Student: The target is small ribosomal subunit protein bS6m from Propithecus coquereli: MPRYELALILKAMQRPETAAALKRTIEALMDRGAVVRALENLGERALPYKMSVHSQRHSRGGYFLVDFYAPTTAVESMMEHLSRDIDVIRPNIIKHPLTQEVKECEGIVPVPLEEKLYSTKKKKK

The starting antibody Fv, with its heavy (HC) and light (LC) chains each numbered sequentially, is: VH: QVQLQQSGTELKKPGASVKISCKATGYPFNSGLIEWIKQRPGHGLEWIGEIDQIFGDTNYNENFKGKATFTANTSSNTVYMQLSSLTSEDSAVYYCARENFFIGFEYWGQGTLVTVSA VL: DIVMTQSQKFMSTSVGDRVSVTCKASQNIDEFLAWYQEKPGQSPKTLIYSADTRYSGVPDRFTGSASGTDFTLTITNVQSEDLAEYFCQQYYSSPYTFGGGTKLEIK

A model of the two together, with the target as the first chain:
Amino acid sequence: MPRYELALILKAMQRPETAAALKRTIEALMDRGAVVRALENLGERALPYKMSVHSQRHSRGGYFLVDFYAPTTAVESMMEHLSRDIDVIRPNIIKHPLTQEVKECEGIVPVPLEEKLYSTKKKKK
Amino acid sequence: QVQLQQSGTELKKPGASVKISCKATGYPFNSGLIEWIKQRPGHGLEWIGEIDQIFGDTNYNENFKGKATFTANTSSNTVYMQLSSLTSEDSAVYYCARENFFIGFEYWGQGTLVTVSA
Amino acid sequence: DIVMTQSQKFMSTSVGDRVSVTCKASQNIDEFLAWYQEKPGQSPKTLIYSADTRYSGVPDRFTGSASGTDFTLTITNVQSEDLAEYFCQQYYSSPYTFGGGTKLEIK
Repeated sequence: MPRYELALILKAMQRPETAAALKRTIEALMDRGAVVRALENLGERALPYKMSVHSQRHSRGGYFLVDFYAPTTAVESMMEHLSRDIDVIRPNIIKHPLTQEVKECEGIVPVPLEEKLYSTKKKKK
Repeated sequence: QVQLQQSGTELKKPGASVKISCKATGYPFNSGLIEWIKQRPGHGLEWIGEIDQIFGDTNYNENFKGKATFTANTSSNTVYMQLSSLTSEDSAVYYCARENFFIGFEYWGQGTLVTVSA
Repeated sequence: DIVMTQSQKFMSTSVGDRVSVTCKASQNIDEFLAWYQEKPGQSPKTLIYSADTRYSGVPDRFTGSASGTDFTLTITNVQSEDLAEYFCQQYYSSPYTFGGGTKLEIK
């Protein structure tokens, strides 16, 4: 099974609500055949730009990373699940750096954390 | 294996400052919140605050604002706590700890003894 | 701020006994309560998180429980290596706060 990272920005919420959102996210991964290796809490911080999702405008978010193995068929389904979760500001699933294709003359180049979290190539501000 | 390695014992005079380091190794991510805790005999444990290693955002216990300052060097996976204007009340063992959202303070450093005496 | 109270500062027991360390929160903290063990000359280590869940590698003689804002760490079949100070800590909201600690002595 390929290895992935989920970069997850949740609504700024109190700890019980954040815990509930994380638990259902991990359960949804495991329901799709994933094996979760690690969860990393990156803390609550200001977003680099205001994000509007689920009819709410957000200026802050709770940031998390999830390291997991999953079937390639699970990734699209998981992204759809996360897109419907009202507590999720931004989900992004990428291949883990150690499973990325080795490019000639560069070796394995890890994706910067900012790209994992925000993943847009265009800036409109 | 995850380890938090702190800098060694410090002996300081009143009015000086001190900078304590905490280096994380063996963790699958080069990120996460690092907590700082003070332990004095008879006063138990006090949470000083936290720093995010990547973005440098800080959250201080109100009782330590102006006393403690956190910084980070993400290239070396190291965070620092500086204590200013030292007094005898700052004599303590200081711990760094790694927070996991569900587990609390999952991993602890070995502690750094700071002694302030004239 | 949330006050965590450990009413017993010292406890004395014998190998094989059962002992309970108590901790009371000044307000509701849900399950966000951890227990730490600090052995002499060592840094704290996690025993229990989420009020009742044993951390990896912790013997099953250590049990956490909760009733409202009252939390209990129970040690059954006490062993000589259980000589330590035990702290509760809430991680419900900042500032995170600790109980005053309970030193367990083993005769």

Tutor: Every structure and outcome here is a model's prediction, not a laboratory measurement.

Student: What does LC D30->Y do? In CDR-L1, the aspartate only grazes target P16.

Tutor: The variant ranks better and becomes the reference. Y30 packs against P16, although HC F29 loses contact with target A38. An aromatic face probably suits the nonpolar proline ring better than a carboxylate does.

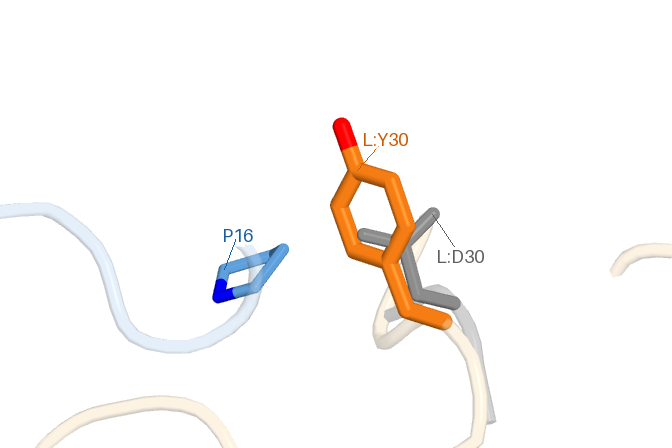
LC D30->Y beside target P16, with the old side chain gray, the new one orange and target residues blue. Throughout, dashed lines are the polar contacts of just the one model drawn; the text goes by what most predictions agree on, which may be fewer bonds.

Student: What about HC Q53->L/I54->K in CDR-H2? Q53 has no steady target contact, and I54 rests against target L113.

Tutor: This is a better predicted binder, so both changes carry forward. L53 still has no consistent partner, and K54 also rests against L113. The contacts don't explain the gain, and neither change can be credited alone.

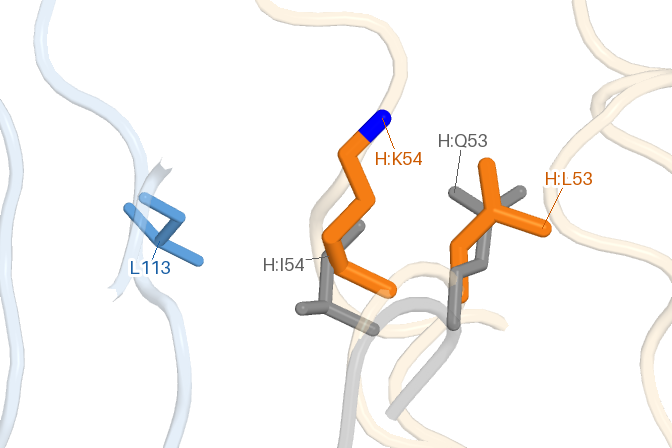
HC Q53->L/I54->K, shown with target L113.

Student: HC S31, in CDR-H1, hydrogen-bonds to target E40. How does S31->T fare?

Tutor: It ranks about the same, so the reference stands. T31 loses the bond and only brushes target E40, L42, L65 and L113, which suggests that this bond is dispensable.

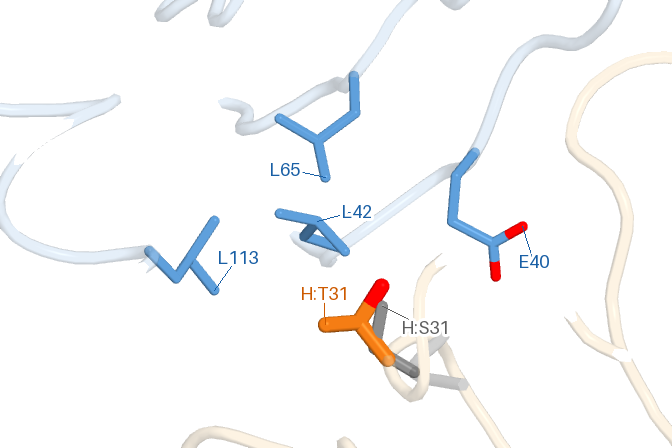
HC S31->T with target E40, L42, L65 and L113.

Student: And HC L33->T, where the leucine packs against target N41?

Tutor: That is predicted to bind far worse. T33 hardly reaches target E40 and N41, and LC Y96 loses its hydrogen bond to target R15. The shorter, more polar side chain probably leaves a gap that leucine fills.

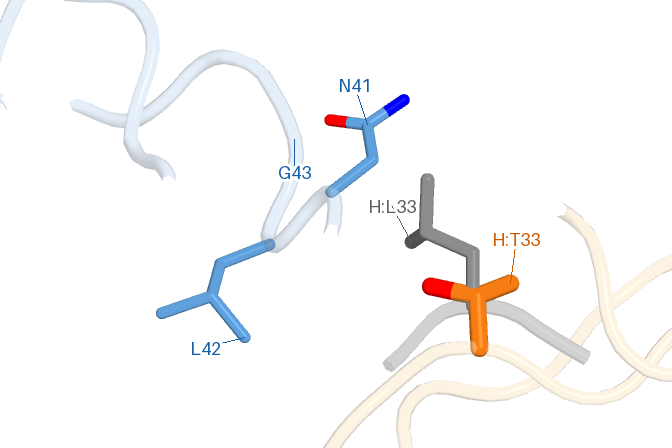
HC L33->T near target N41, L42 and G43.

Student: Take HC F29->Y with LC Y30->D. F29 lies against target E5, E40, L65, V66 and D67, and Y30 against P16.

Tutor: The pair ranks much worse. HC Y29 hydrogen-bonds to target E5 and H96 and packs on E5 and E40, but leaves L65, V66 and D67. LC D30 just skims P16, and LC Y92 stops packing against target R15. Undoing the earlier gain at LC 30 probably contributes, so we can't blame Y29 alone.

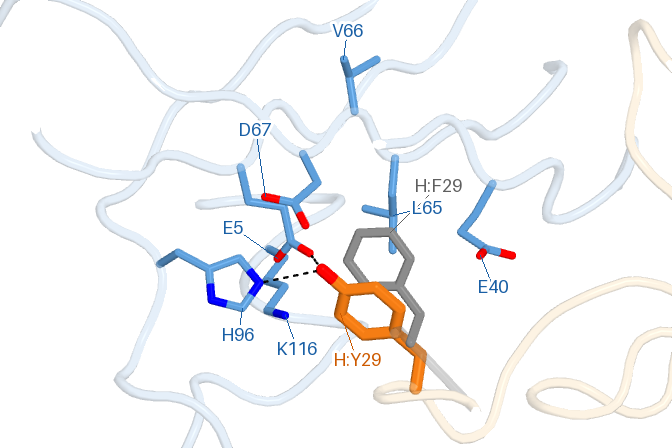
HC F29->Y with target E5, E40, L65, V66, D67 and H96.

Student: In CDR-L3, LC Y92 packs against target R15 and P16. What happens with Y92->G?

Tutor: It is expected to hurt badly. G92 barely meets R15, and HC F29 also loses contact with target E5. Glycine leaves no side chain to cover P16 and may make the loop floppier.

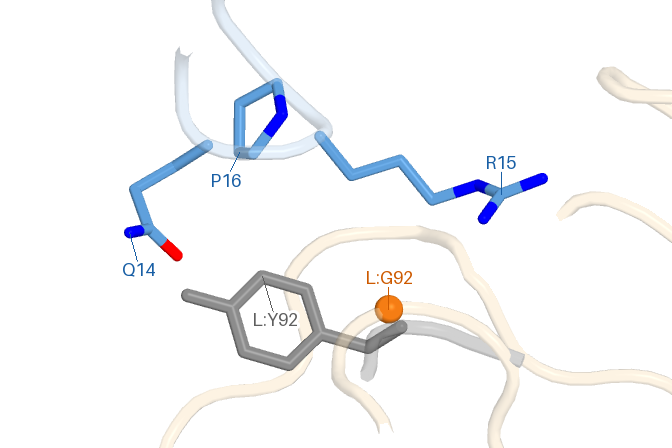
LC Y92->G beside target Q14, R15 and P16.

Student: How about HC F102->M in CDR-H3? The phenylalanine contacts target A19, L22, K23 and L39.

Tutor: The variant is a far poorer predicted binder. M102 keeps A19 and L22 but loses K23 and L39. Being hydrophobic seems insufficient here: the broad ring apparently spans the target's helix and neighboring strand in a way methionine can't.

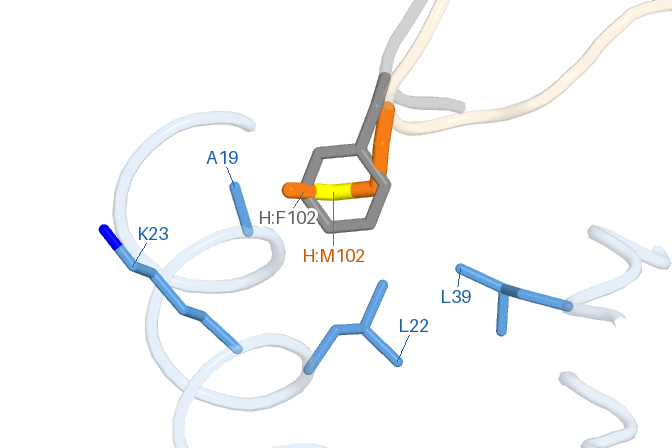
HC F102->M with target A19, L22, K23 and L39.

Student: In the reference, HC D52 in CDR-H2 only lightly touches target L42. What does D52->S give?

Tutor: It is expected to be a stronger binder, and it becomes the reference. S52 hydrogen-bonds to the backbone of L42. Three other HC residues gain packing: L33 with target G43, F55 with target Y63, and D57 with target R45. A compact, neutral hydrogen-bonding group probably lets the loop settle against this strand.

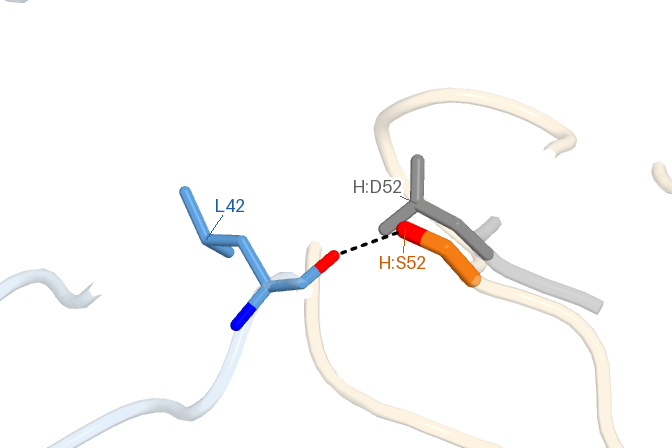
HC D52->S beside target L42.

Student: What if that serine, with its bond to the target L42 backbone, is replaced through HC S52->K?

Tutor: The variant ranks worse, and we keep serine. K52 packs on target G43 and hydrogen-bonds to the backbone of target E44 instead. The binding pose shifts, and HC D57 no longer packs against target R45. Lysine may be too long to preserve the fit.

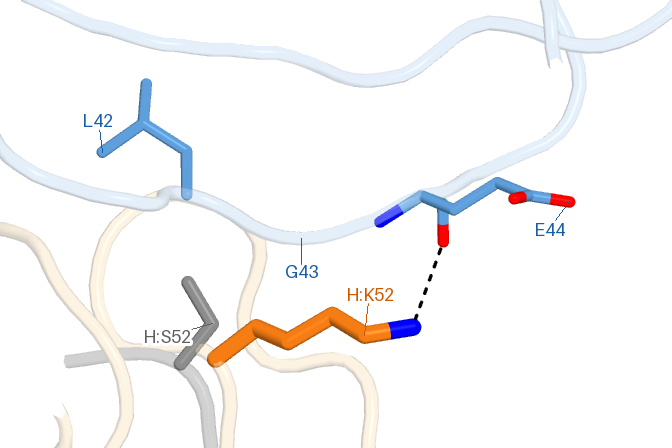
HC S52->K with target L42, G43 and E44, the old binder overlaid on the new pose.

Student: LC Y96, in CDR-L3, hydrogen-bonds to target R15. What about Y96->I?

Tutor: The ranking is essentially unchanged, and the reference stays. I96 makes no lasting target contact. R15 has several other partners, which may make this one expendable.

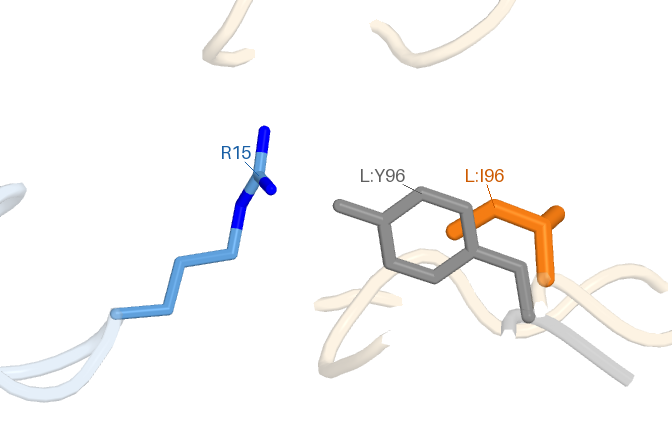
LC Y96->I beside target R15.

Student: Consider HC E99->H/F102->I. E99 forms a salt bridge with target R15 and a hydrogen bond with N41, while F102 covers target A19, L22, K23 and L39.

Tutor: This is expected to be a much weaker binder. H99 only grazes R15 and N41, I102 retains just A19 and K23, and HC S31 loses its bond to target E40. Losing the charge pair and losing the ring could both matter. The methionine variant points to the ring, but nothing isolates E99.

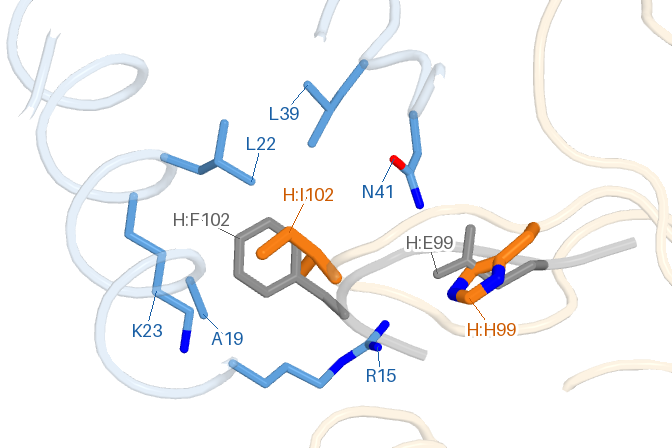
HC E99->H/F102->I with target R15, A19, L22, K23, L39 and N41.

Student: And HC Y27->R with LC Y92->L? Y27, in CDR-H1, hydrogen-bonds to target E40, and Y92 lies against target R15 and P16.

Tutor: Predicted binding stays about level, so neither is adopted. HC R27 loses the bond and sits near the like-charged target R37. LC L92 still packs on P16 and makes a backbone hydrogen bond with R15. Leucine may supply the bulk that glycine lacks, though the two changes could offset each other.

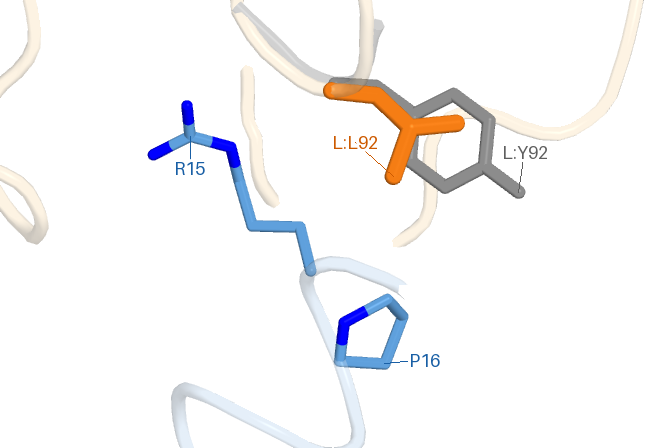
LC Y92->L with target R15 and P16, the old binder overlaid on the new pose.

Student: What does LC Y92->F do alone, given the tyrosine's packing against target R15 and P16?

Tutor: It ranks alongside the reference without replacing it. F92 keeps both contacts, so the hydroxyl appears unnecessary.

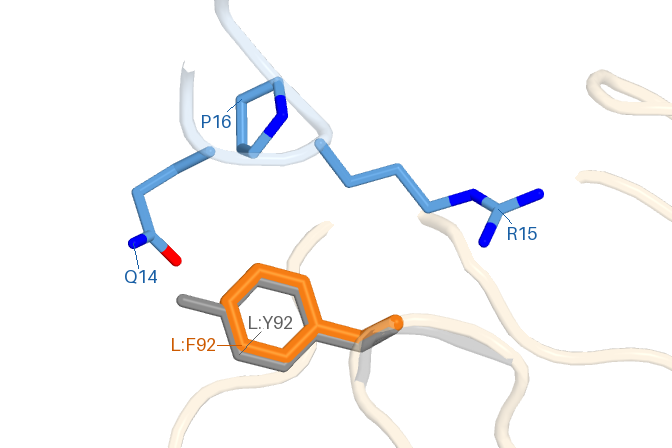
LC Y92->F with target Q14, R15 and P16, the old binder overlaid on the new pose.

Student: Next door, LC Y91 makes a backbone hydrogen bond with target R15. How does Y91->F compare?

Tutor: It is expected neither to help nor to hurt, and tyrosine stays. F91 keeps the bond, as makes sense for one that doesn't use the hydroxyl. HC E99 gains packing against target N41, with no evident benefit.

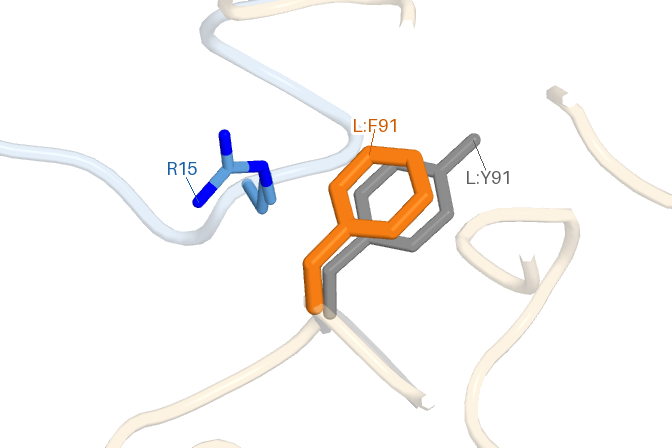
LC Y91->F beside target R15.

Student: What about HC S31->G/S52->N? S31 hydrogen-bonds to target E40, and S52 to the target L42 backbone.

Tutor: The ranking hardly moves, so the reference holds. G31 only brushes E40 and L42, and HC L33 loses contact with target G43, but N52 preserves the L42 bond. That fits a dispensable bond at position 31 and a preference for compact, neutral, polar residues at 52.

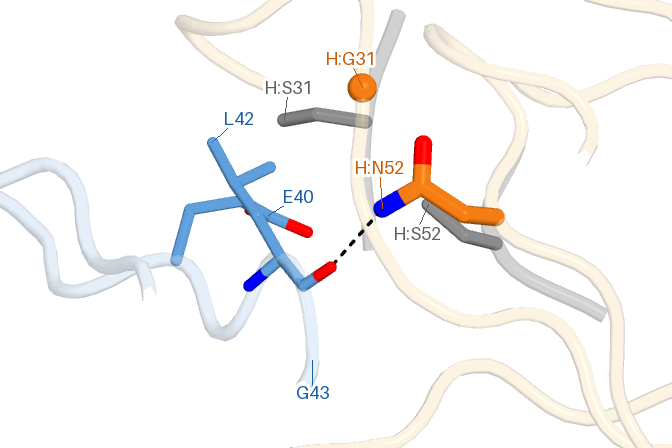
HC S31->G/S52->N with target E40, L42 and G43.

Student: Which design is best overall?

Tutor: The one carrying LC D30->Y and HC D52->S/Q53->L/I54->K. It ranks far better than the start, and its interface is predicted with confidence.

Its sequence is: VH: QVQLQQSGTELKKPGASVKISCKATGYPFNSGLIEWIKQRPGHGLEWIGEISLKFGDTNYNENFKGKATFTANTSSNTVYMQLSSLTSEDSAVYYCARENFFIGFEYWGQGTLVTVSA VL: DIVMTQSQKFMSTSVGDRVSVTCKASQNIYEFLAWYQEKPGQSPKTLIYSADTRYSGVPDRFTGSASGTDFTLTITNVQSEDLAEYFCQQYYSSPYTFGGGTKLEIK

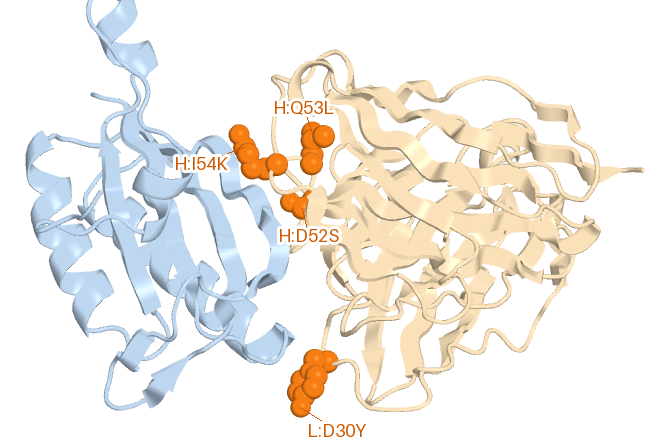
The whole final complex, with the target pale blue, the binder pale orange and side chains that differ from the start as orange spheres.

Student: So what does this target want from a binder?

Tutor: The predictions favor aromatic cover over the target helix from R15 to K23. HC F102 reaches from that helix to target L39. HC F101 packs on target R15, T18, A19, L22, N41 and F64, though no variant tests it. Around target P16, they favor tyrosine over aspartate at LC 30 and a sizable side chain at LC 92, whether tyrosine, phenylalanine or possibly leucine. LC F32, also untested, adds to that cover.

Along the target strand from N41 to R45, they favor leucine at HC 33 and a compact, neutral residue at HC 52 that bonds to the L42 backbone. The best design also pairs HC E99 with target R15, HC D57 with target R45 and LC E31 with target K23, but no variant isolates these salt bridges. The hydrogen bonds from HC S31 and LC Y96 look optional.

They argue against threonine at HC 33, glycine at LC 92, aspartate or lysine at HC 52, and giving up the ring at HC 102.